A binding site made mostly of loops, with acidic, basic and greasy side chains close together, poses an awkward problem: a binder must cover the nonpolar patches while accommodating the charges between them. Here the site belongs to an alpha/beta hydrolase from an Acidobacteriota bacterium, and the binder is a nanobody. Every structure and every change in binding described below is computed rather than measured.

Target sequence: MEQKVLLLHGMGRTRGSLRNAARRLEALGWHTRRVGYPSLTRPIERLAEHVAEKIRGETARLHFVTHSLGGLVLRRLLHSHRPVNLGRVVMLAPPNRGSRLARRLSRVGRVVPAVRQLALSEEELARLLGPIDFELLVVAGTRGVGPLRWLDTTASDGIVTVDETFAGRFGDTFVVRRGHTFIMNSPEVLARIDQFLREGSG

Starting nanobody: EVQLQASGGGLVQPGGSLRLSCAASGISVSDVFLSWYRQAPGKQREVVATITPSGYPSYQDSVEGRFTISRDMAKNTVYLQMNSLKPEDTAVYFCNARDLRGRARDYWGQGTQVTVSS

Structure prediction before any mutation:
């Protein structure tokens, strides 16, 4: 069966933010496709619909590598439009339980729709996103430069804490000393992604 | 030992229906991902339908609306109801169980032939 790795960017980013990761995975023999979506203008369920339309008709086994918000967009996609040909999923720094930073920002001003949804209670967010019912590797960072370090000493990548990444019952977590924005550029992370996509959880 | 026994294939005319069954032993259908695959002559094996442990079904675009995957927990069996059959549905159909508890494991049943011809 033909296999592809689909890459989903994070909040306020474009397909370009994952170019290095895609290039490195292609050098390892993967066929990759970066999929963009309008992260700043739509709620998560509409972003998931956008991605679902872009992958419609794909017959290859689809692995996913996501960054940040992209992981939640994928969860919603799998809840509403699960591809029958789903492979393995890697989520880089996903705020799976929501984001304490997003909750604080939402209290002091208007935020874009998807950020407001990260401020939902864990229970409300779980209902929106559905179960983590797939083979999953979560990569969480502990060395961040960002507003979260000013607010909290909890282990974090500067934007998302390790506990906010939550891998679910079927997932593994791989913790690295990397910040949120460029976690995907680490050779260590890329090697772990490749191993997981080939072998799964071990 | 995990065993999957697929049955229910046969010859039908276009527009007809069949129900495939896959009886499982050595594993519970509620603990695993269950899939139906098919392989037509000269083609690669492809996934047709999957049902998750939580009961969420998904389908290949070409069969959505015509095929339904379901489970019977009491009989430990997964089904594929195939309606509005077309000649392009002609293939050997295989059931698969994927157990993600611990190291991922796949289990395959023997194929059952489905032929759609006038």
């Amino acid at each position: 069966m033909e296999q592809k790795v689909l890459l989903l960017h994070g909040m306020g980013r474009t397909r370009g933010s994952l170019r290095n990761a895609a290039r490195r995975l292609e050098a390892l023999g993967w066929h990759t496709r970066r999929v963009g979506y309008p992260s700043l203008t739509r709620p998560i369920e509409r972003l998931a619909e956008h991605v679902a339309e872009k992958i419609r008709g794909e017959t290859a086994r689809l692995h996913f590598v996501t960054h940040s918000l992209g992981g939640l967009v994928l969860r919603r996609l799998l809840h509403s439009h699960r591809p029958v040909n789903l492979g393995r999923v890697v989520m880089l720094a996903p705020p799976n339980r929501g984001s304490r930073l997003a909750r604080r920002l939402s209290r002091v001003g208007r935020v874009v729709p998807a950020v407001r949804q990260l401020a939902l209670s864990e229970e409300e967010l779980a209902r929106l996103l559905g179960p983590i019912d797939f083979e999953l590797l979560v990569v969480a960072g502990t060395r961040g430069v960002g507003p979260l370090r000013w607010l909290d000493t909890t282990a974090s990548d500067g934007i998302v804490t390790v506990d906010e990444t939550f891998a679910g019952r079927f997932g593994d977590t791989f913790v690295v000393r990397r910040g949120h924005t460029f976690i995907m550029n680490s050779p260590e992370v890329l090697a772990r992604i490749d191993q997981f996509l080939r072998e799964g959880s071990g | 030992e995990v065993q999957l026994q697929a049955s229910g294939g046969g010859l039908v005319q276009p527009g007809g229906s069949l129900r495939l069954s896959c009886a499982a032993s050595g594993i519970s259908v509620s603990d695993v991902f269950l899939s139906w695959y098919r392989q037509a002559p000269g083609k690669q094996r492809e996934v047709v339908a999957t049902i998750t442990p939580s009961g969420y079904p998904s389908y290949q675009d070409s069969v959505e609306g015509r095929f339904t995957i379901s489970r019977d927990m009491a009989k430990n069996t997964v089904y594929l109801q195939m309606n509005s059959l077309k000649p392009e549905d002609t293939a050997v159909y295989f059931c698969n169980a994927r157990d993600l508890r611990g190291r991922a494991r796949d289990y395959w049943g023997q194929g059952t032939q489905v032929t759609v011809s006038s």

Numbering is sequential along each chain, not by an antibody scheme. At the start, the nanobody's CDR2 loop lies against the target's H79, R82 and V84 and reaches its D133, while CDR3 meets the target's E135 and F170. Each variant is built on the best design so far and compared with it.

The first variant combines P53→T and Y56→K in CDR2, and predicted affinity is far lower. P53 has no steady contact, but Y56 rests against the target's H79 and R82 and hydrogen-bonds to its S80 backbone. Lysine may be unwelcome beside R82, though the variant has no reliable placement in which to check this.

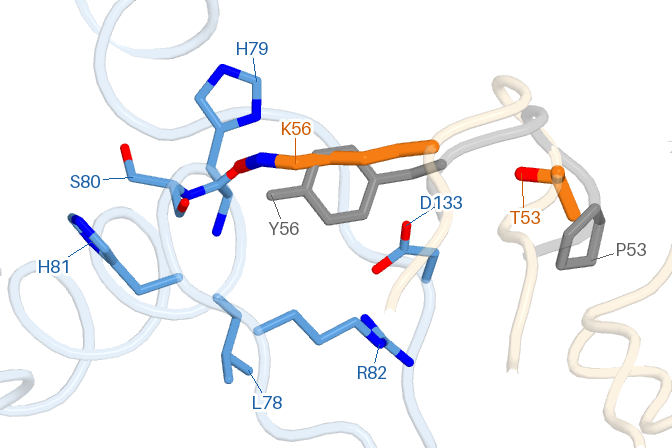
Y56→K and P53→T near target H79, S80, R82 and D133, with old side chains gray, new ones orange and target residues blue. Only one of the repeated predictions is pictured each time, with dashes for its possible hydrogen bonds; the description keeps to bonds found in a majority of the models.

F33→W in CDR1, with T50→S and T52→I in CDR2, ranks far worse. Originally F33 touches the target's D133, T52 meets its R82 and T50 grazes its V84. The added bulk at 33 and 52 could crowd the interface, but the modelled complex is too uncertain to single out a cause.

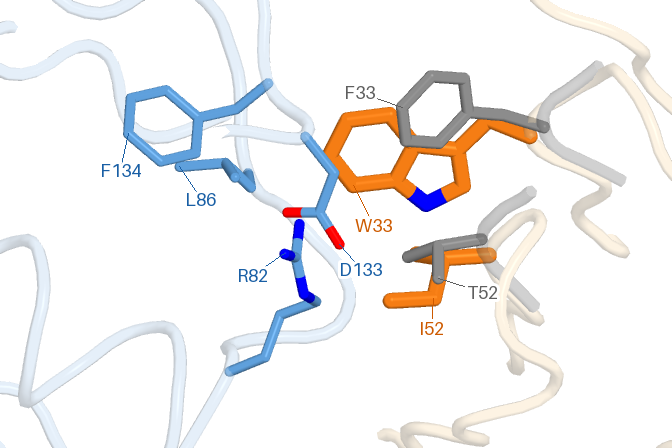
F33→W and T52→I beside target R82, D133 and F134.

On its own, S58→R in CDR2 is predicted to be very harmful. The small serine fits against the target's R82 and V84, whereas the arginine variant finds no convincing position. A long, positive side chain probably lacks room here and may repel R82.

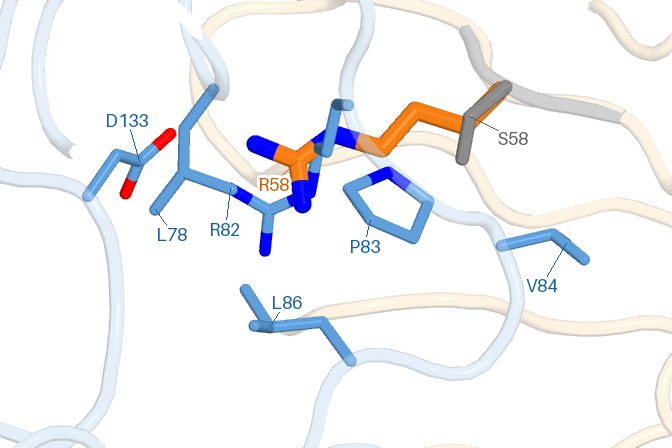
S58→R laid onto the earlier pose, near target R82, P83 and V84.

R98→L in CDR3 scores far below the starting design. R98 lies close to the target's R61 and R88, so removing its charge might seem a relief, yet the binding geometry becomes uncertain. The target's acidic E135 is also nearby, and the charge may matter more than the repulsion.

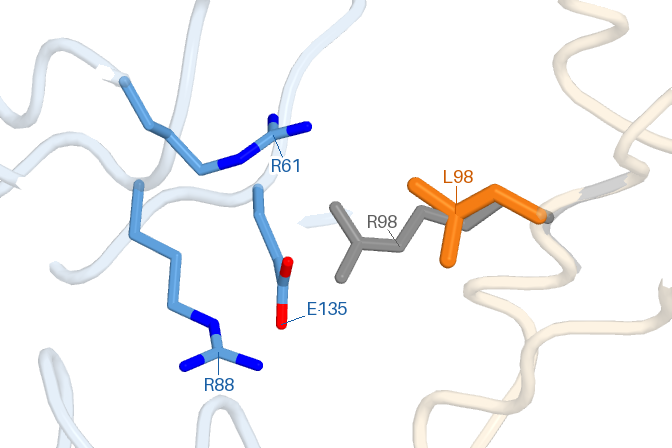
R98→L laid onto the earlier pose, with target R61, R88 and E135.

With Y56→S and S58→D in CDR2 and L100→Y in CDR3, predicted affinity falls steeply. Together they remove the ring lying on the target's H79, put a charge where serine meets its V84, and enlarge the leucine touching its E135 and F170. No dependable complex emerges, and the three effects cannot be separated.

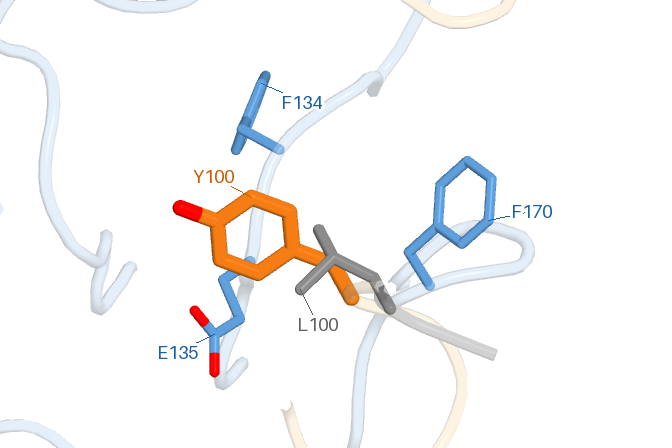
L100→Y laid onto the earlier pose, near target F134, E135 and F170.

Y59→S in CDR2 is predicted to be harmless, though no gain, so the starting design stays. Both residues only brush the target's V84, which suggests the ring contributes little.

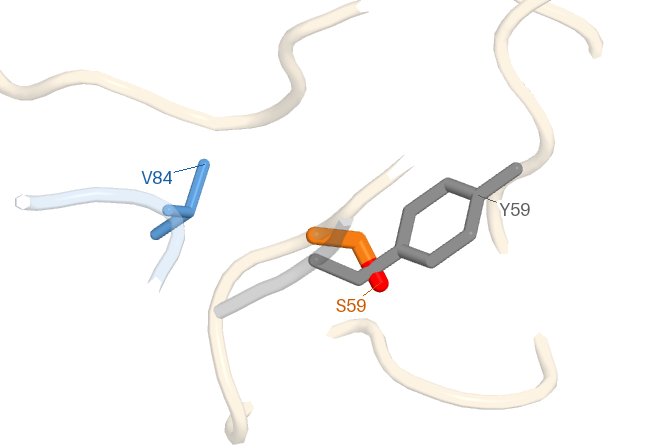
Y59→S next to target V84.

S58→A ranks better and is carried forward. Alanine keeps serine's contacts with the target's R82 and V84 but drops the hydroxyl, plausibly a better match for valine's nonpolar surface. Contacts also appear elsewhere: the nanobody's F33 reaches target F134, its P53 meets target F170, and its S54 gains a backbone hydrogen bond with target D133.

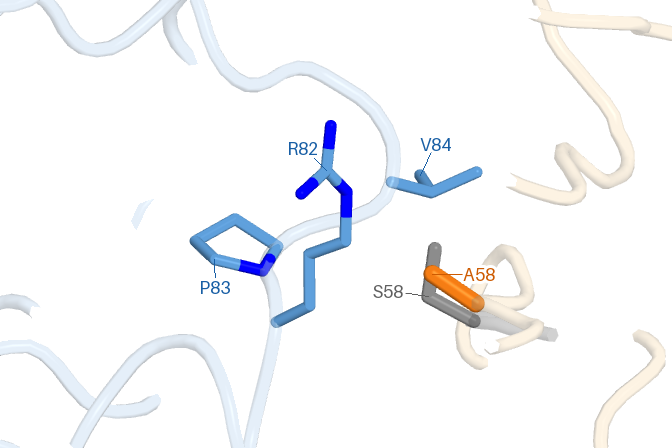
S58→A against target R82, P83 and V84.

F33→N, Y56→V and G102→R, one in each CDR, together raise predicted affinity and are all kept. F33 had lain against the target's D133, F134 and F170, while asparagine just skims its R82. Y56 had covered target H79 and P131, while valine lightly touches L78, H79, R82 and D133. Position 102 grazes target S201 either way. The nanobody's R101 gains contact with F170, but S54 loses its new backbone bond. These mostly lighter contacts do not explain the gain.

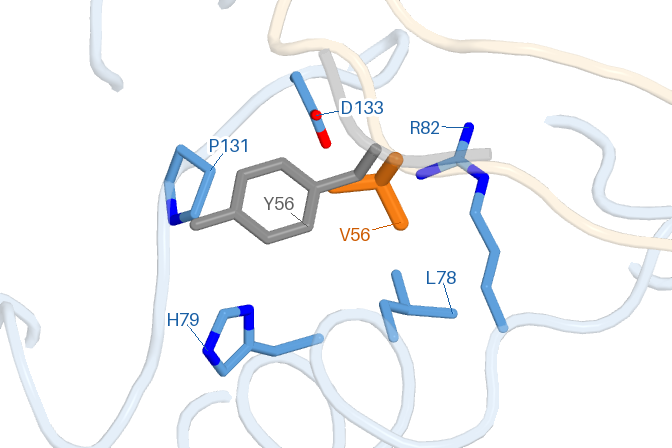
Y56→V among target L78, H79, R82, P131 and D133.

Pairing P53→N with R98→E ranks far worse. R98 by now forms a salt bridge with the target's E135, whereas glutamate makes no lasting contact. Position 53 trades the target's F170 for D133, which the nanobody's N33 and L100 also engage. The lost salt bridge is a likely cost, although the change at 53 may share the blame.

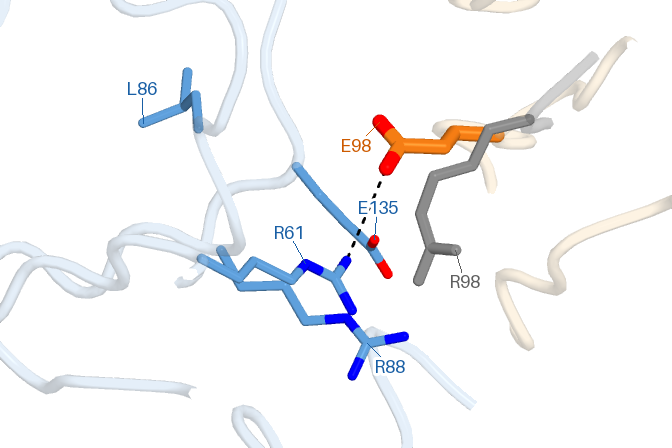
R98→E near target R61, R88 and E135.

T50→I in CDR2, with R102→Q and R103→H in CDR3, scores far below the best design so far. T50 and R102 touch the target only lightly, but R103 makes a backbone-to-backbone hydrogen bond with its S201 and leans on its G202. The variant cannot be placed with confidence, leaving the cause open.

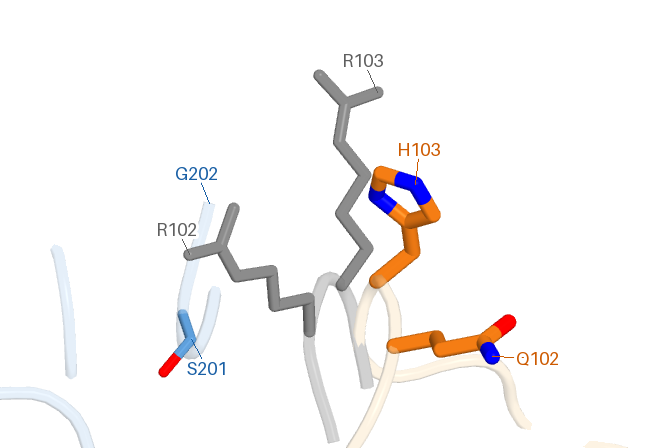
R103→H and R102→Q laid onto the earlier pose, beside target S201 and G202.

For R98→F, predicted affinity is much lower, and the docking is unreliable. Like leucine, phenylalanine cannot form a salt bridge with the target's E135. Two single changes now suggest that a hydrophobic side chain suits this charged spot poorly.

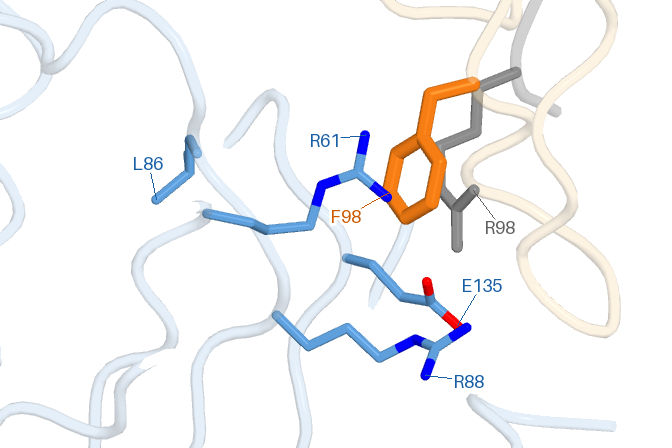
R98→F with target R61, L86, R88 and E135.

P53→R with R98→K scores above the best design so far and replaces it. Proline touched only the target's F170; arginine keeps that contact, hydrogen-bonds to the I132 backbone and forms a salt bridge with D133. Lysine preserves the bridge to E135 without arginine's close approach to the target's R61 and R88. The nanobody's N33 and L100 also engage D133, and its A104 meets E135, although its D31 loses a salt bridge to target R169 and its S54 leaves P131. Both changes look chemically favorable, but neither is tested alone.

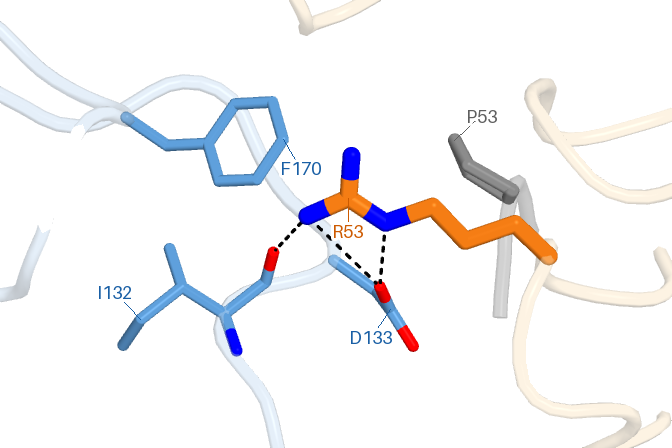
P53→R beside target I132, D133 and F170.

S54→G in CDR2 is predicted to be harmful. Serine hydrogen-bonds to the target's D133, and glycine holds no steady contact. The missing hydroxyl is the simplest explanation, though a more flexible loop could contribute.

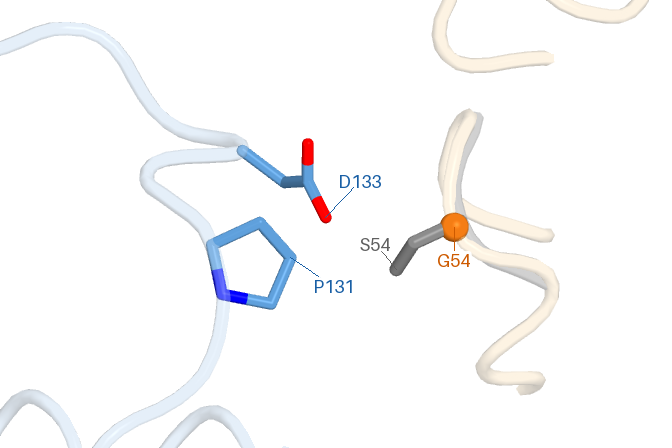
S54→G near target P131 and D133.

Predicted affinity is also lower for N33→I with T52→S. N33 hydrogen-bonds to the backbone of the target's D133, while T52 bonds to that same residue and touches R82. Both replacements merely rest against D133, so the loss of polar contacts probably accounts for the drop.

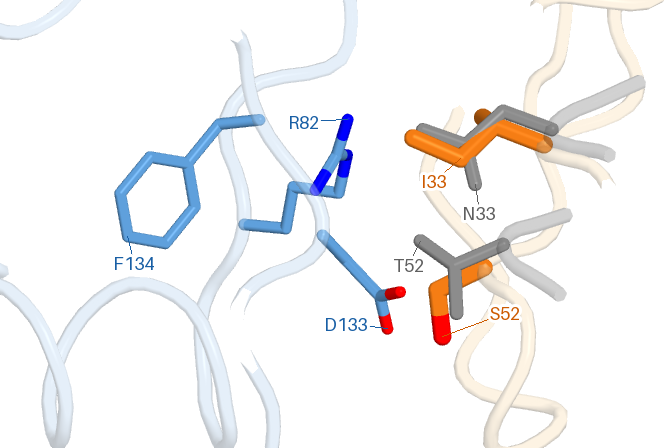
T52→S and N33→I around target R82, D133 and F134.

P57→K in CDR2 ranks better and is carried forward. Neither residue makes a steady target contact, but the neighboring V56 now settles against the target's R82. Removing proline's backbone constraint may let the loop adjust, so the benefit need not come from lysine's charge.

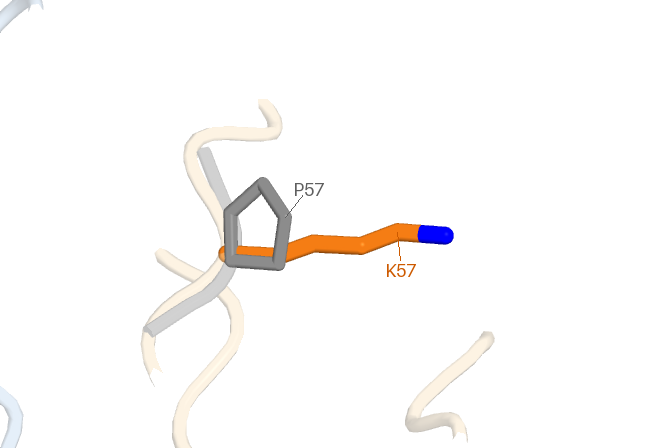
P57→K, with no target residue close enough to draw.

D31→T in CDR1 leaves predicted affinity about the same and is not kept. The aspartate has already lost its bridge to the target's R169, and threonine finds no partner either.

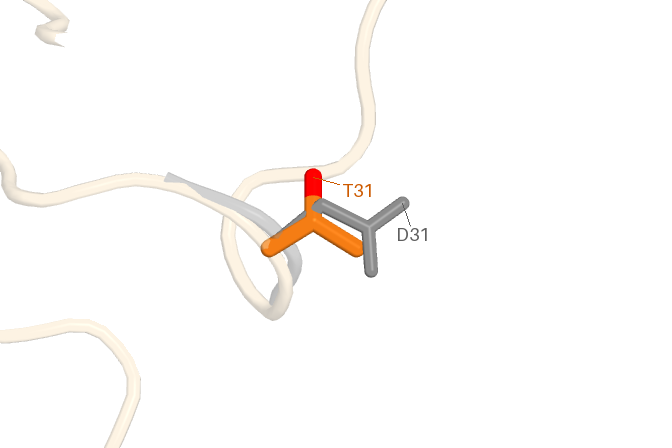
D31→T, with no target residue within drawing range.

V29→I in CDR1 with R101→K in CDR3 ranks far worse. Position 29 stays clear of the target, but lysine loses arginine's contact with target F170. The nanobody shifts, with R53 losing F170 and both K98 and L100 losing their packing against E135. Arginine's flat guanidinium group may suit the aromatic ring better, though the isoleucine could also disturb the loops.

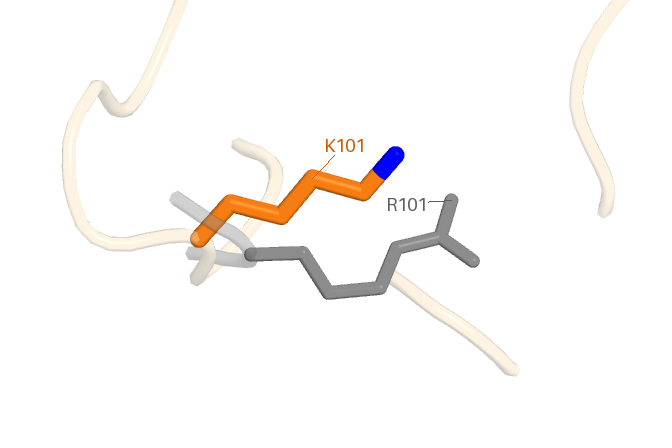
R101→K with the old binder laid onto the new pose, and no target residue close enough to draw.

S54→K with L100→W is predicted to be very harmful. S54 touches the target's P131 and hydrogen-bonds to its D133, while L100 nestles against D133, F134 and E135. Both replacements are much larger and may not fit, but the variant yields no trustworthy complex to show it.

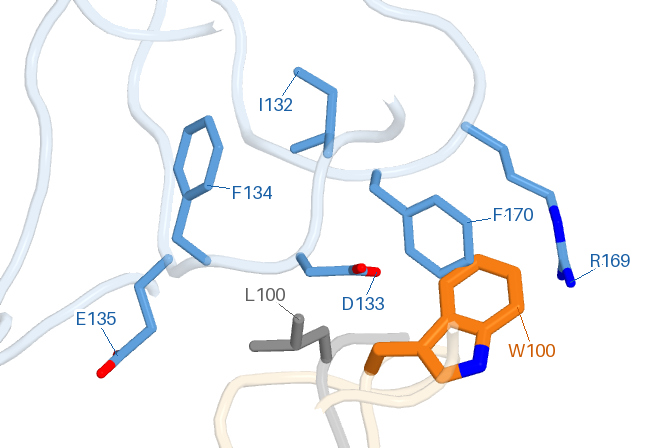
L100→W laid onto the earlier pose, near target D133, F134, E135 and F170.

The best design overall carries F33→N, P53→R, Y56→V, P57→K, S58→A, R98→K and G102→R. It ranks far better than the start, and its interface is predicted with confidence.

Final nanobody: EVQLQASGGGLVQPGGSLRLSCAASGISVSDVNLSWYRQAPGKQREVVATITRSGVKAYQDSVEGRFTISRDMAKNTVYLQMNSLKPEDTAVYFCNAKDLRRRARDYWGQGTQVTVSS

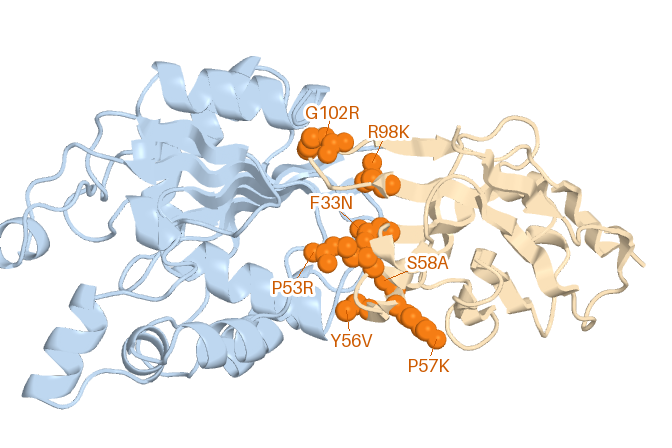
The whole final complex, with the target pale blue, the nanobody pale orange and side chains that differ from the start as orange spheres.

The predictions favor an interface centered on the target's D133 and E135. Around D133, they favor the nanobody's N33, T52 and S54 as compact hydrogen-bonding residues, with R53 supplying a salt bridge. Opposite E135, they favor a positive charge at 98, lysine in the best design. The nanobody's L100 covers the stretch from D133 to E135, and its R53 and R101 lie against target F170. On the target's R82 and V84 side, they favor a small nonpolar A58, accompanied by V56 and framework V47, and lysine over proline at 57.

The clearest things to avoid are arginine at 58, a hydrophobic residue at 98 and glycine at 54. A negative charge at 98, aromatics at 100 and lysine at 101 are also suspect, though each was tried only alongside other changes.